# A nanobody against a DUF1987 domain-containing protein

The surface this nanobody covers is made of the target's N-terminal strand, a loop bearing aromatic side chains, and the first turns of a helix. The target is a DUF1987 domain-containing protein from Bacteroidota, and the sequence shown may be one domain of it.

Target: MKDLVLLTSPETPYFPEIRCYYNSAECRIMGESYMEDARKFYNPITEWIQQMLESEGKIKLSVRLIYFNTSTSRTLLQMLKMLALYRQKGANIQIEWSYPAEDPDLKNDIEDLCQEAGIDAHLIPM

Starting nanobody: QVQLVESGGGLVQAGGSLRLSCAASGSTSDIQLMGWYRQAPGKQRELVAAIVLPEYTLYADSVKGRFTLSRDNAKNTVYLQMNSLKPEDTAVYYCNVQADKAYWGQGTQVTVSS

This is the structural model for those sequences.
């Protein structure tokens, strides 16, 4: 199972940066998520996380999206629901979700997603 | 390591078409993105089109509807079909492949005369 790394730069501000590492069982999603079809973008990340859970029974997911659109919200909800099912089966799942400290509306949106999915995340103000 | 071979540039009249190709070889199993950037003299390099594997494709607004990015079934070659070319499309076009790091072709000149 190989790492999944999608880097971004000022020249490529079109999608969030992705860093998923097999040896540390960690996946990071960082930046802003404006994609019109977020599902197509995130499907390989969701599949990577599912494979990590099937093979090693653990994952640390770190999310630092200072903005995400409705398409991303729907996609993240499905990812969280998948994580909730694996946790019910005994997987060791850690979710850290960073948000700008001055943006309580975004914090509330994140909490709503986690509640709907049935899984807790550690919310970290930045 | 990834090696890139670009081809297909040249001189064309406005309204014409060109097709660029970029073949990747070497350690290709780690490729996450393949695409094209361009740089005109005195301007910053800009995205033209890219595919985030396996299926998420994006285009710069200035080329939507005129340019089409496609990938060979072997998944190591991308093509940029450039139709309805305009003088402002004149630039050096660079293949870009992202795997463990970003790889860039040496560039191919596209010149669109009025």
């Amino acid at each position: 199972m190989k790492d999944l790394v999608l880097l971004t730069s000022p020249e490529t501000p079109y999608f969030p940066e992705i860093r998923c590492y097999y040896n540390s069982a960690e996946c990071r999603i960082m930046g802003e998520s404006y994609m019109e079809d977020a599902r197509k973008f995130y499907n390989p990340i969701t599949e990577w996380i599912q494979q990590m859970l099937e093979s090693e029974g653990k994952i640390k997911l770190s999310v630092r999206l200072i903005y995400f659109n409705t398409s991303t919200s729907r996609t993240l909800l499905q990812m969280l629901k998948m994580l909730a099912l694996y946790r019910q089966k005994g997987a060791n799942i850690q979710i850290e979700w960073s948000y700008p400290a001055e943006d309580p509306d975004l914090k509330n949106d994140i909490e709503d997603l986690c509640q709907e999915a049935g899984i807790d995340a550690h919310l970290i103000p930045m | 390591q990834v090696q890139l071979v670009e081809s297909g540039g040249g001189l064309v009249q406005a309204g014409g078409s060109l097709r660029l190709s970029c073949a990747a070889s070497g350690s290709t199993s780690d490729i996450q993105l393949m695409g094209w950037y361009r740089q005109a003299p005195g301007k910053q390099r800009e995205l033209v089109a890219a595919i985030v594997l396996p299926e998420y494709t994006l285009y710069a607004d200035s080329v939507k509807g005129r340019f089409t990015l496609s990938r060979d079934n072997a998944k190591n070659t991308v093509y940029l079909q450039m139709n309805s070319l305009k003088p402002e499309d004149t630039a050096v076009y660079y293949c870009n492949v992202q795997a463990d790091k970003a790889y860039w072709g040496q560039g191919t000149q596209v010149t669109v005369s009025s």

All structures and binding effects here are computed, with nothing measured. Residues are numbered sequentially along each chain, without an antibody numbering scheme. Each step mutates the template, meaning the best design so far.

## The CDRs along the N-terminal strand

Carrying Gln32Asn, Glu55Thr, Asp100Gly and Ala102Ser, the binder is predicted to form a much stronger interaction than the starting design. In CDR1, Gln32 only brushes target residues Asp3 to Leu6, whereas the shorter Asn32 rests against Leu4 and hydrogen-bonds to the backbone of Val5. In CDR2, Thr55 has less contact with the target's Lys40 than Glu55 did. In CDR3, Gly100 and Ser102 come just within reach of the target's Val5 and Leu7. The binder's Leu33 loses target Leu6, and its Val52 loses target Phe15. The new hydrogen bond is a plausible contributor, but the mutations cannot be credited separately. All four enter the template.

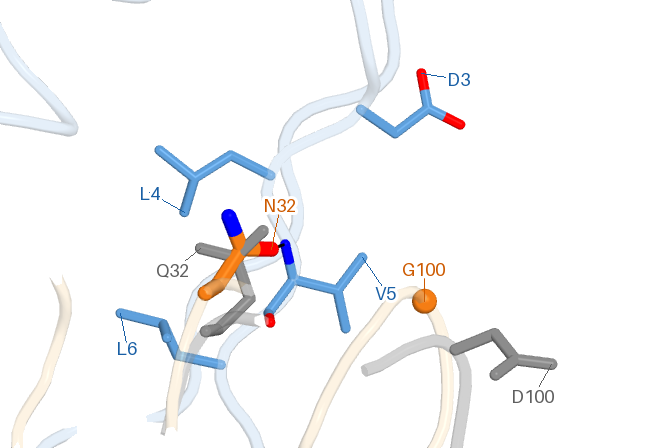
Gln32Asn and Asp100Gly beside target Asp3, Leu4, Val5 and Leu6, with old side chains gray, new ones orange and target residues blue. Here and below, any dashes link polar atoms that lie close in one sampled model; only those that persist from model to model count as bonds in the text.

Here's my read on Ser29Arg: probably no real difference in predicted affinity. This CDR1 serine grazes the target's Lys2, and arginine puts a like charge close to it. Elsewhere, the binder's Gln44 picks up target Glu11. The repulsion may be mild because both long side chains can turn toward solvent. The template keeps Ser29.

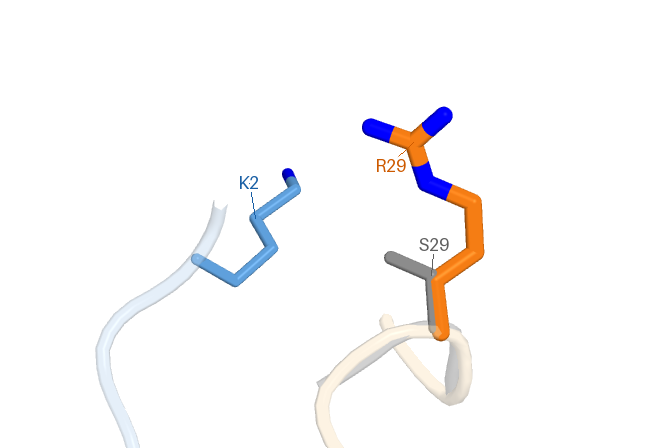
Ser29Arg next to target Lys2.

## CDR2 and the aromatic loop

Modelled engagement of the target by the Leu53Pro and Leu58Asn variant wanes sharply. At CDR2 position 53, either residue only skims the target's Pro44. Leu58 lies against target Tyr14 and Phe15, which Asn58 hardly reaches. The binder's Leu47 gains a backbone hydrogen bond to Tyr14, while its Tyr56 loses target Asp37. A polar amide is probably poor cover for these rings, and proline may also distort the loop. Neither mutation is kept.

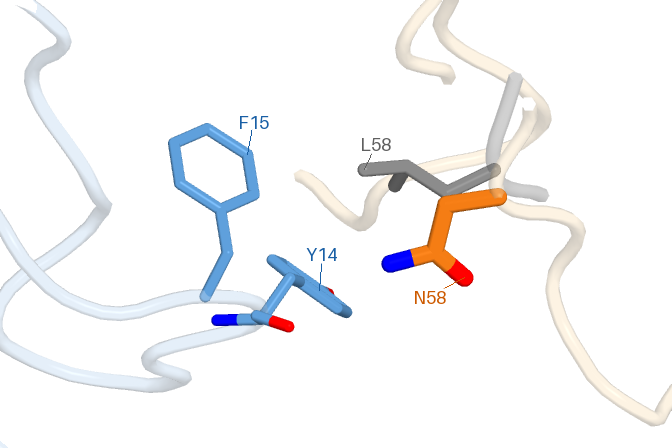
Leu58Asn beside target Tyr14 and Phe15.

## CDR1 and the target's N-terminus

Now, when it comes to Asp30Asn with Asn32Tyr, predicted binding gets much worse. In the template, Asp30 leans on the target's Lys2 and Asn32 bonds to the Val5 backbone. The variant cannot be placed reliably, so its contacts are unknown. A bulky ring may fit badly where a small amide met the strand, though the pair does not isolate this. The template stands.

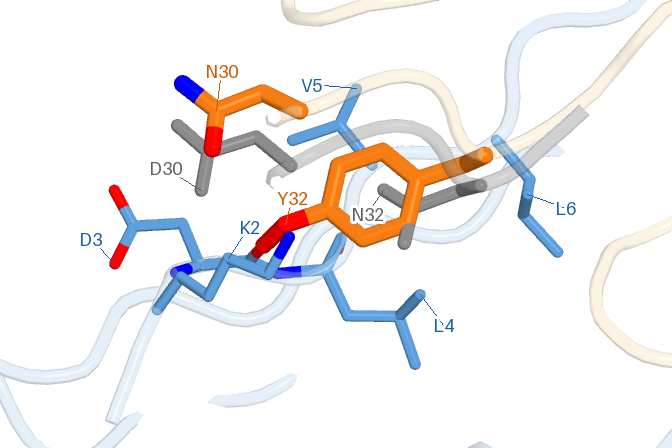
Asn32Tyr and Asp30Asn along target residues Lys2 to Leu6.

The Asp30Lys and Gly100Glu variant is built from the same template, and is predicted to be by far the weaker binder. Lys30 keeps contact with the target's Lys2 and adds a hydrogen bond from its own backbone. Glu100, like the glycine, only grazes target Val5, and the binder's Gln44 gains target Glu11. These contacts do not explain the loss. Placing lysine beside lysine may cost something, as may giving up glycine's flexibility in CDR3. Both are dropped.

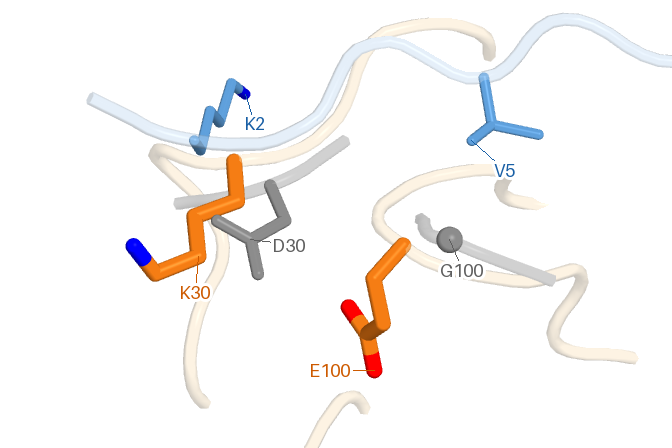
Asp30Lys and Gly100Glu with target Lys2 and Val5.

## The helix and the hydrophobic patch beside it

Predicted binding with Tyr56Asp worsens greatly. The CDR2 tyrosine spreads across the target's Met35, Asp37, Lys40 and Phe41, where a loop runs into the helix. With aspartate, no dependable arrangement emerges. It probably fails to replace the ring's broad surface, and it would bring a negative charge near Asp37. Tyr56 stays.

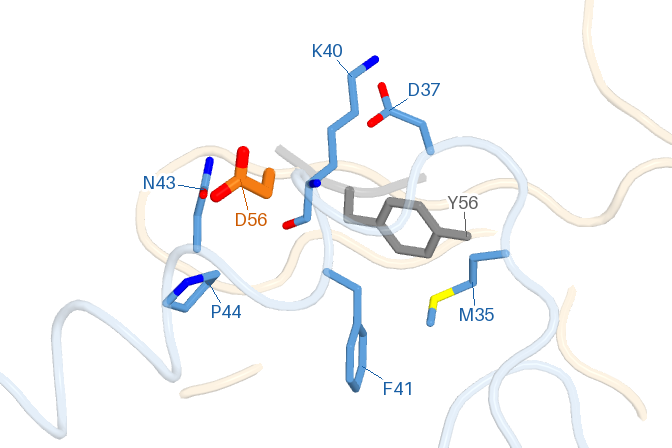
Tyr56Asp among target Met35, Asp37, Lys40, Phe41, Asn43 and Pro44.

Carrying Asp30Asn and Val52Leu, the binder forms a computed interaction stronger than the template's. Asn30 rests on the target's Lys2 as aspartate did. In CDR2, Val52 contacts target Leu6 and Phe41, while the longer Leu52 bridges Phe15 and Phe41. The binder's neighboring residues settle in too, Leu33 against Leu6 and Leu53 against Leu6 and Phe41, although Asn32 lets go of target Leu4. Fuller burial of this hydrophobic patch is a likely reason, without excluding a share for Asn30. Both mutations join the template. Since Asn30 is tolerated here, Tyr32 looks the likelier cause of their earlier joint loss.

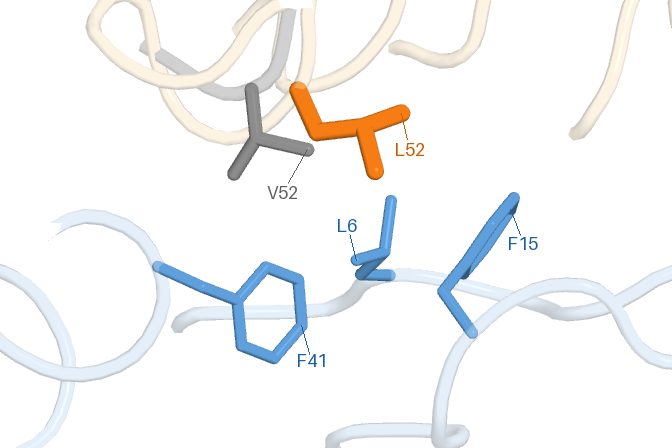
Val52Leu with target Leu6, Phe15 and Phe41.

My read on Asn32Lys with Leu52Ile: probably a large loss in predicted affinity. Lys32 gives up the hydrogen bond to the target's Val5 backbone and merely brushes that residue. Ile52 keeps target Phe15 and Phe41 and adds Leu6, but the binder's Leu53 loses Leu6 and Phe41, and Ser29 loses its backbone hydrogen bond to target Lys2. The missing bonds and a shifted hydrophobic cluster could each matter. The template is unchanged.

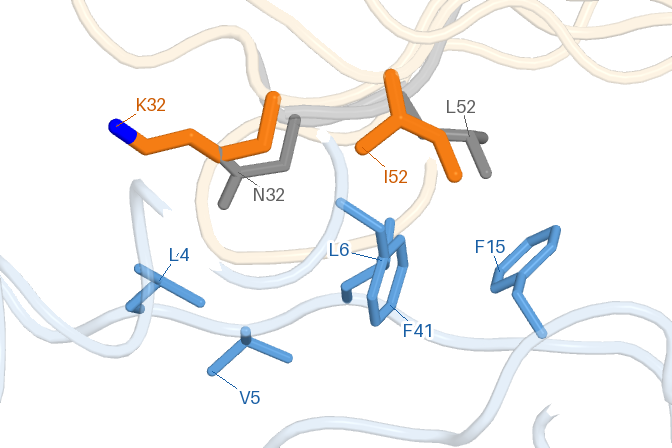
Leu52Ile and Asn32Lys near target Leu4, Val5, Leu6, Phe15 and Phe41.

## Around the rim, from strand to helix

Engagement by the Leu58Phe and Gln98Val variant is predicted to fall steeply. In this template Leu58 sits lightly against the target's Tyr14 and Phe15, while Gln98 in CDR3 lies along target Leu7 and hydrogen-bonds to its backbone. The variant has no trustworthy docked position. Valine's side chain cannot make that bond, and phenylalanine might crowd the target's rings. Neither is carried forward.

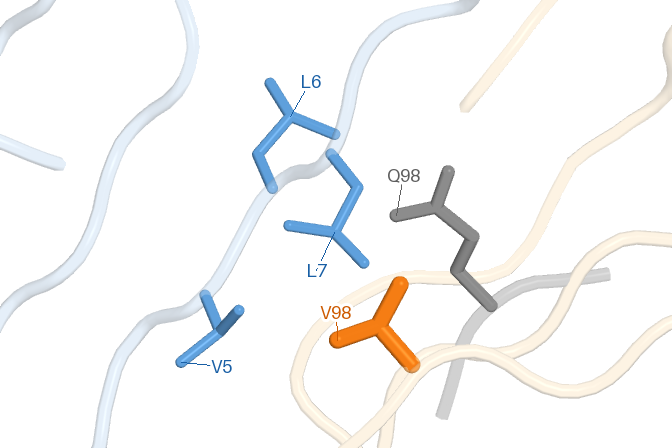
Gln98Val beside target Val5, Leu6 and Leu7.

When it comes to Thr55Ile, modelled binding gets worse. Thr55 hydrogen-bonds through its backbone to the target's Lys40, whereas Ile55 simply lies against that lysine. Both residues branch at the beta carbon, so the added bulk or the missing hydroxyl is probably what suits this polar spot less well. Thr55 remains.

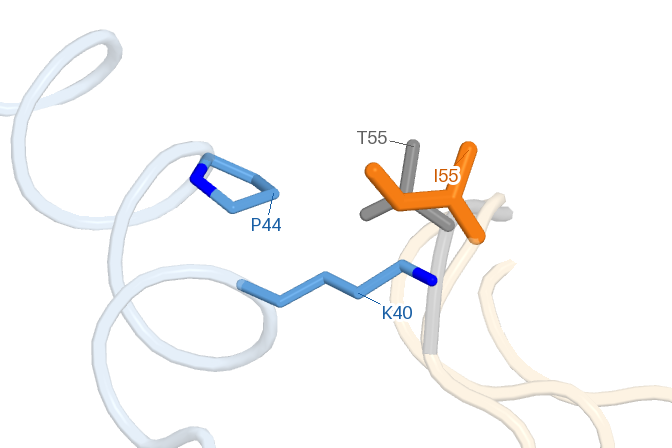
Thr55Ile near target Lys40 and Pro44.

## The central face

The next variant adds Leu52Phe, Tyr56His, Leu58Arg and Gly100Ala to the template, and is computed to be much the weaker binder. Its placement is too uncertain to read contacts from. The first three mutations alter the binder's cover for target Phe15 and Phe41, the start of the helix, and Tyr14, while Gly100 had only slight contact with target Val5. Changing ring sizes and adding a charge may disrupt the fit, but no single cause can be identified. All are discarded.

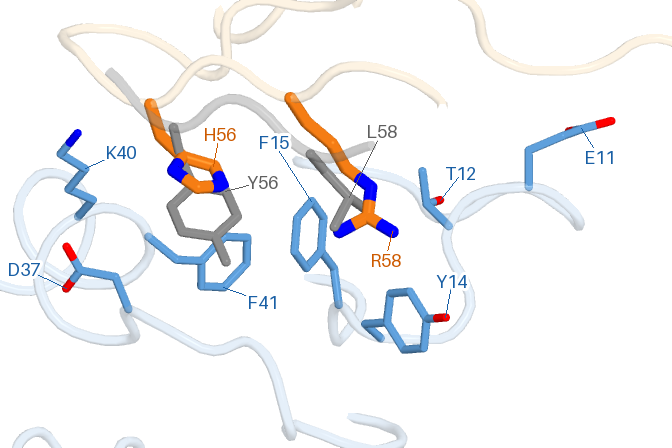
Tyr56His and Leu58Arg with target Glu11, Thr12, Tyr14, Phe15, Asp37, Lys40 and Phe41.

Binding with Asn30Ser, Asn32Lys, Leu33Tyr and Leu53Gly is expected to worsen markedly. In the template, the two asparagines meet the target's Lys2 and Val5, Leu33 covers target Leu6 and Phe15, and Leu53 reaches Leu6, Phe41, Pro44 and Ile45. The variant finds no convincing position. Glycine would leave a gap and tyrosine could overfill its site, but Lys32 has already appeared in a weaker design, so the blame is unresolved. None is kept.

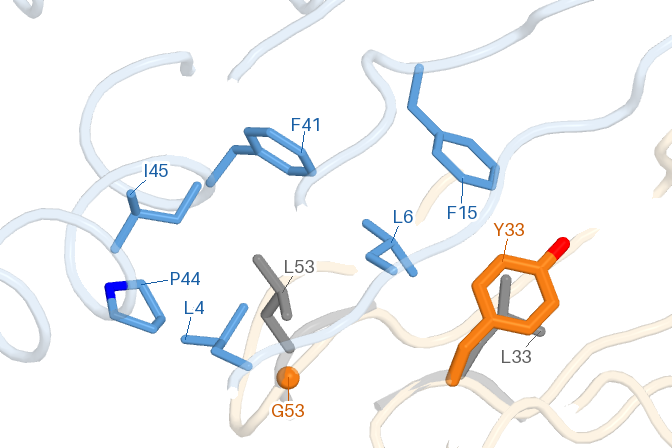
Leu53Gly and Leu33Tyr, overlaid on the earlier design's pose, with target Leu4, Leu6, Phe15, Phe41, Pro44 and Ile45.

## Side chains at the helix start and the strand edge

Carrying Tyr56Phe, the binder is predicted to interact far more weakly than the template. Tyr56 contacts the target's Met35, Asp37, Lys40 and Phe41, and the phenylalanine variant cannot be positioned with confidence. Only a hydroxyl is removed, which suggests that this site needs a polar tip as well as the ring that aspartate lacked. The template keeps its tyrosine.

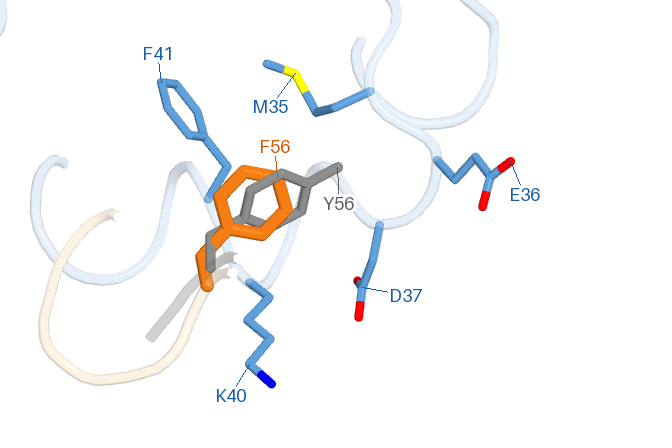
Tyr56Phe, overlaid on the earlier design's pose, with target Met35, Glu36, Asp37, Lys40 and Phe41.

Here's my read on Gln98Leu: probably a large drop in predicted affinity. Gln98 both touches the target's Leu7 and bonds to its backbone, and with leucine the modelled complex becomes unreliable. A nonpolar side chain could match Leu7's own, but cannot satisfy its backbone. The amide therefore seems important, consistent with the earlier Val98 variant. Gln98 stays.

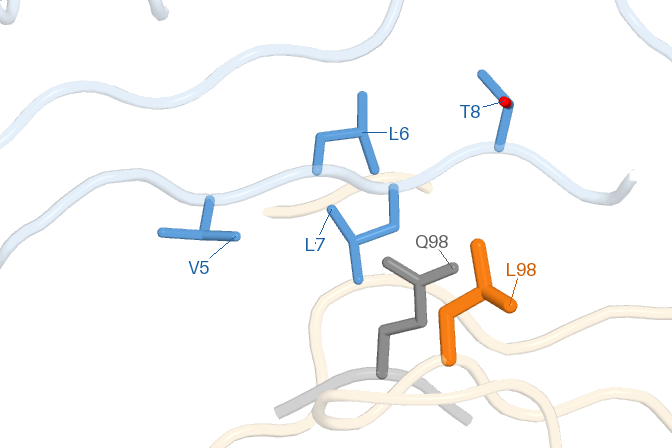
Gln98Leu beside target Val5, Leu6, Leu7 and Thr8.

## The periphery and the turn of CDR2

Modelled engagement by the variant with Ser29Glu, Asn32Val, Thr55Met and Ser102Ile wanes. Hydrogen bonds from binder positions 29, 32 and 55 to the target's Lys2, Val5 and Lys40 disappear. Glu29 hardly reaches Lys2, Val32 lies against target Leu6, Met55 against Lys40, and Ile102 closes on target Leu7. The binder's Tyr37 gains target Thr12, its Leu52 trades Phe41 for Leu6, and its Tyr56 loses Asp37 and Lys40. The added nonpolar contact apparently does not repay these losses. The template is retained.

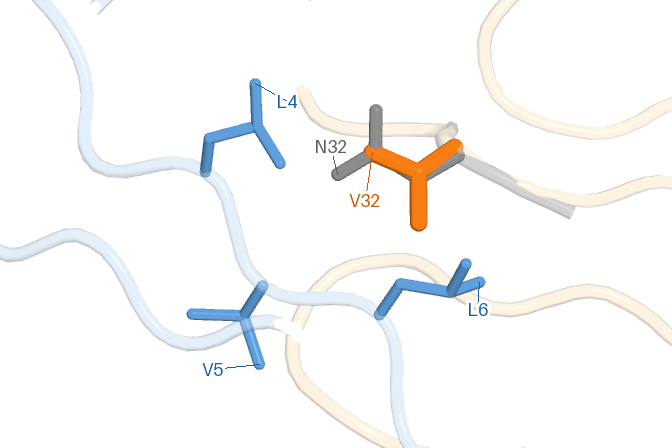
Asn32Val along target Leu4, Val5 and Leu6.

Now, with Pro54Gln, predicted binding gets better. Neither residue at this CDR2 position makes lasting contact with the target, so the effect appears indirect. The binder's Leu47 gains target Phe15, Leu52 gains Leu6, and Thr55 gains Pro44 while giving up its own backbone's hydrogen bond to Lys40. Removing proline's constraint may let the loop settle more closely onto the patch. Gln54 enters the template.

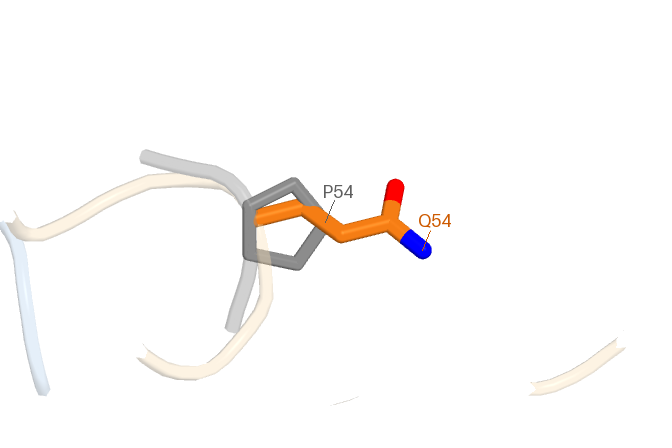
Pro54Gln, with no target residue close enough to be drawn.

## What the target wants

The best design carries Asp30Asn, Gln32Asn, Val52Leu, Pro54Gln, Glu55Thr, Asp100Gly and Ala102Ser. It is predicted to bind far better than the start, with a confidently modelled interface.

Final nanobody: QVQLVESGGGLVQAGGSLRLSCAASGSTSNINLMGWYRQAPGKQRELVAAILLQTYTLYADSVKGRFTLSRDNAKNTVYLQMNSLKPEDTAVYYCNVQAGKSYWGQGTQVTVSS

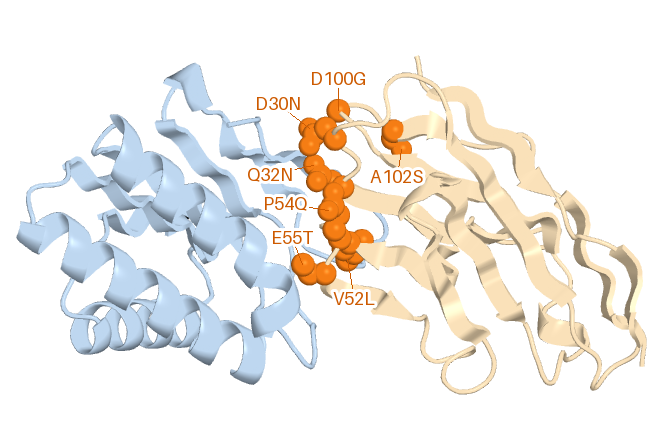
The final complex, with the target pale blue, the binder pale orange and side chains that differ from the start shown as orange spheres.

The predictions favor a hydrophobic center, with binder leucines at 33, 52 and 53 covering the target's Leu6, Phe15 and Phe41, and leucines at 47 and 58 against its Tyr14. Most support for this comes from contacts and combined mutations, so the individual preferences are tentative.

Around that center, they favor polar side chains that can reach the target's backbone. The clearest cases are the binder's Gln98, which bonds to Leu7, and Tyr56, which in the final model covers the helix start and bonds to Glu36, a possible reason for needing its hydroxyl. Asn32 bonds to target Val5 and Thr55 to the Lys40 backbone, while framework Lys64 adds a salt bridge to Glu36. Position 29 tolerates arginine, and position 54 does better with glutamine than with proline.

The predictions argue against replacing Tyr56, even with phenylalanine, and against aliphatic side chains at 55 or 98. Less directly, they discourage exchanging Asn32 or substituting the central leucines with much smaller, bulkier or polar residues.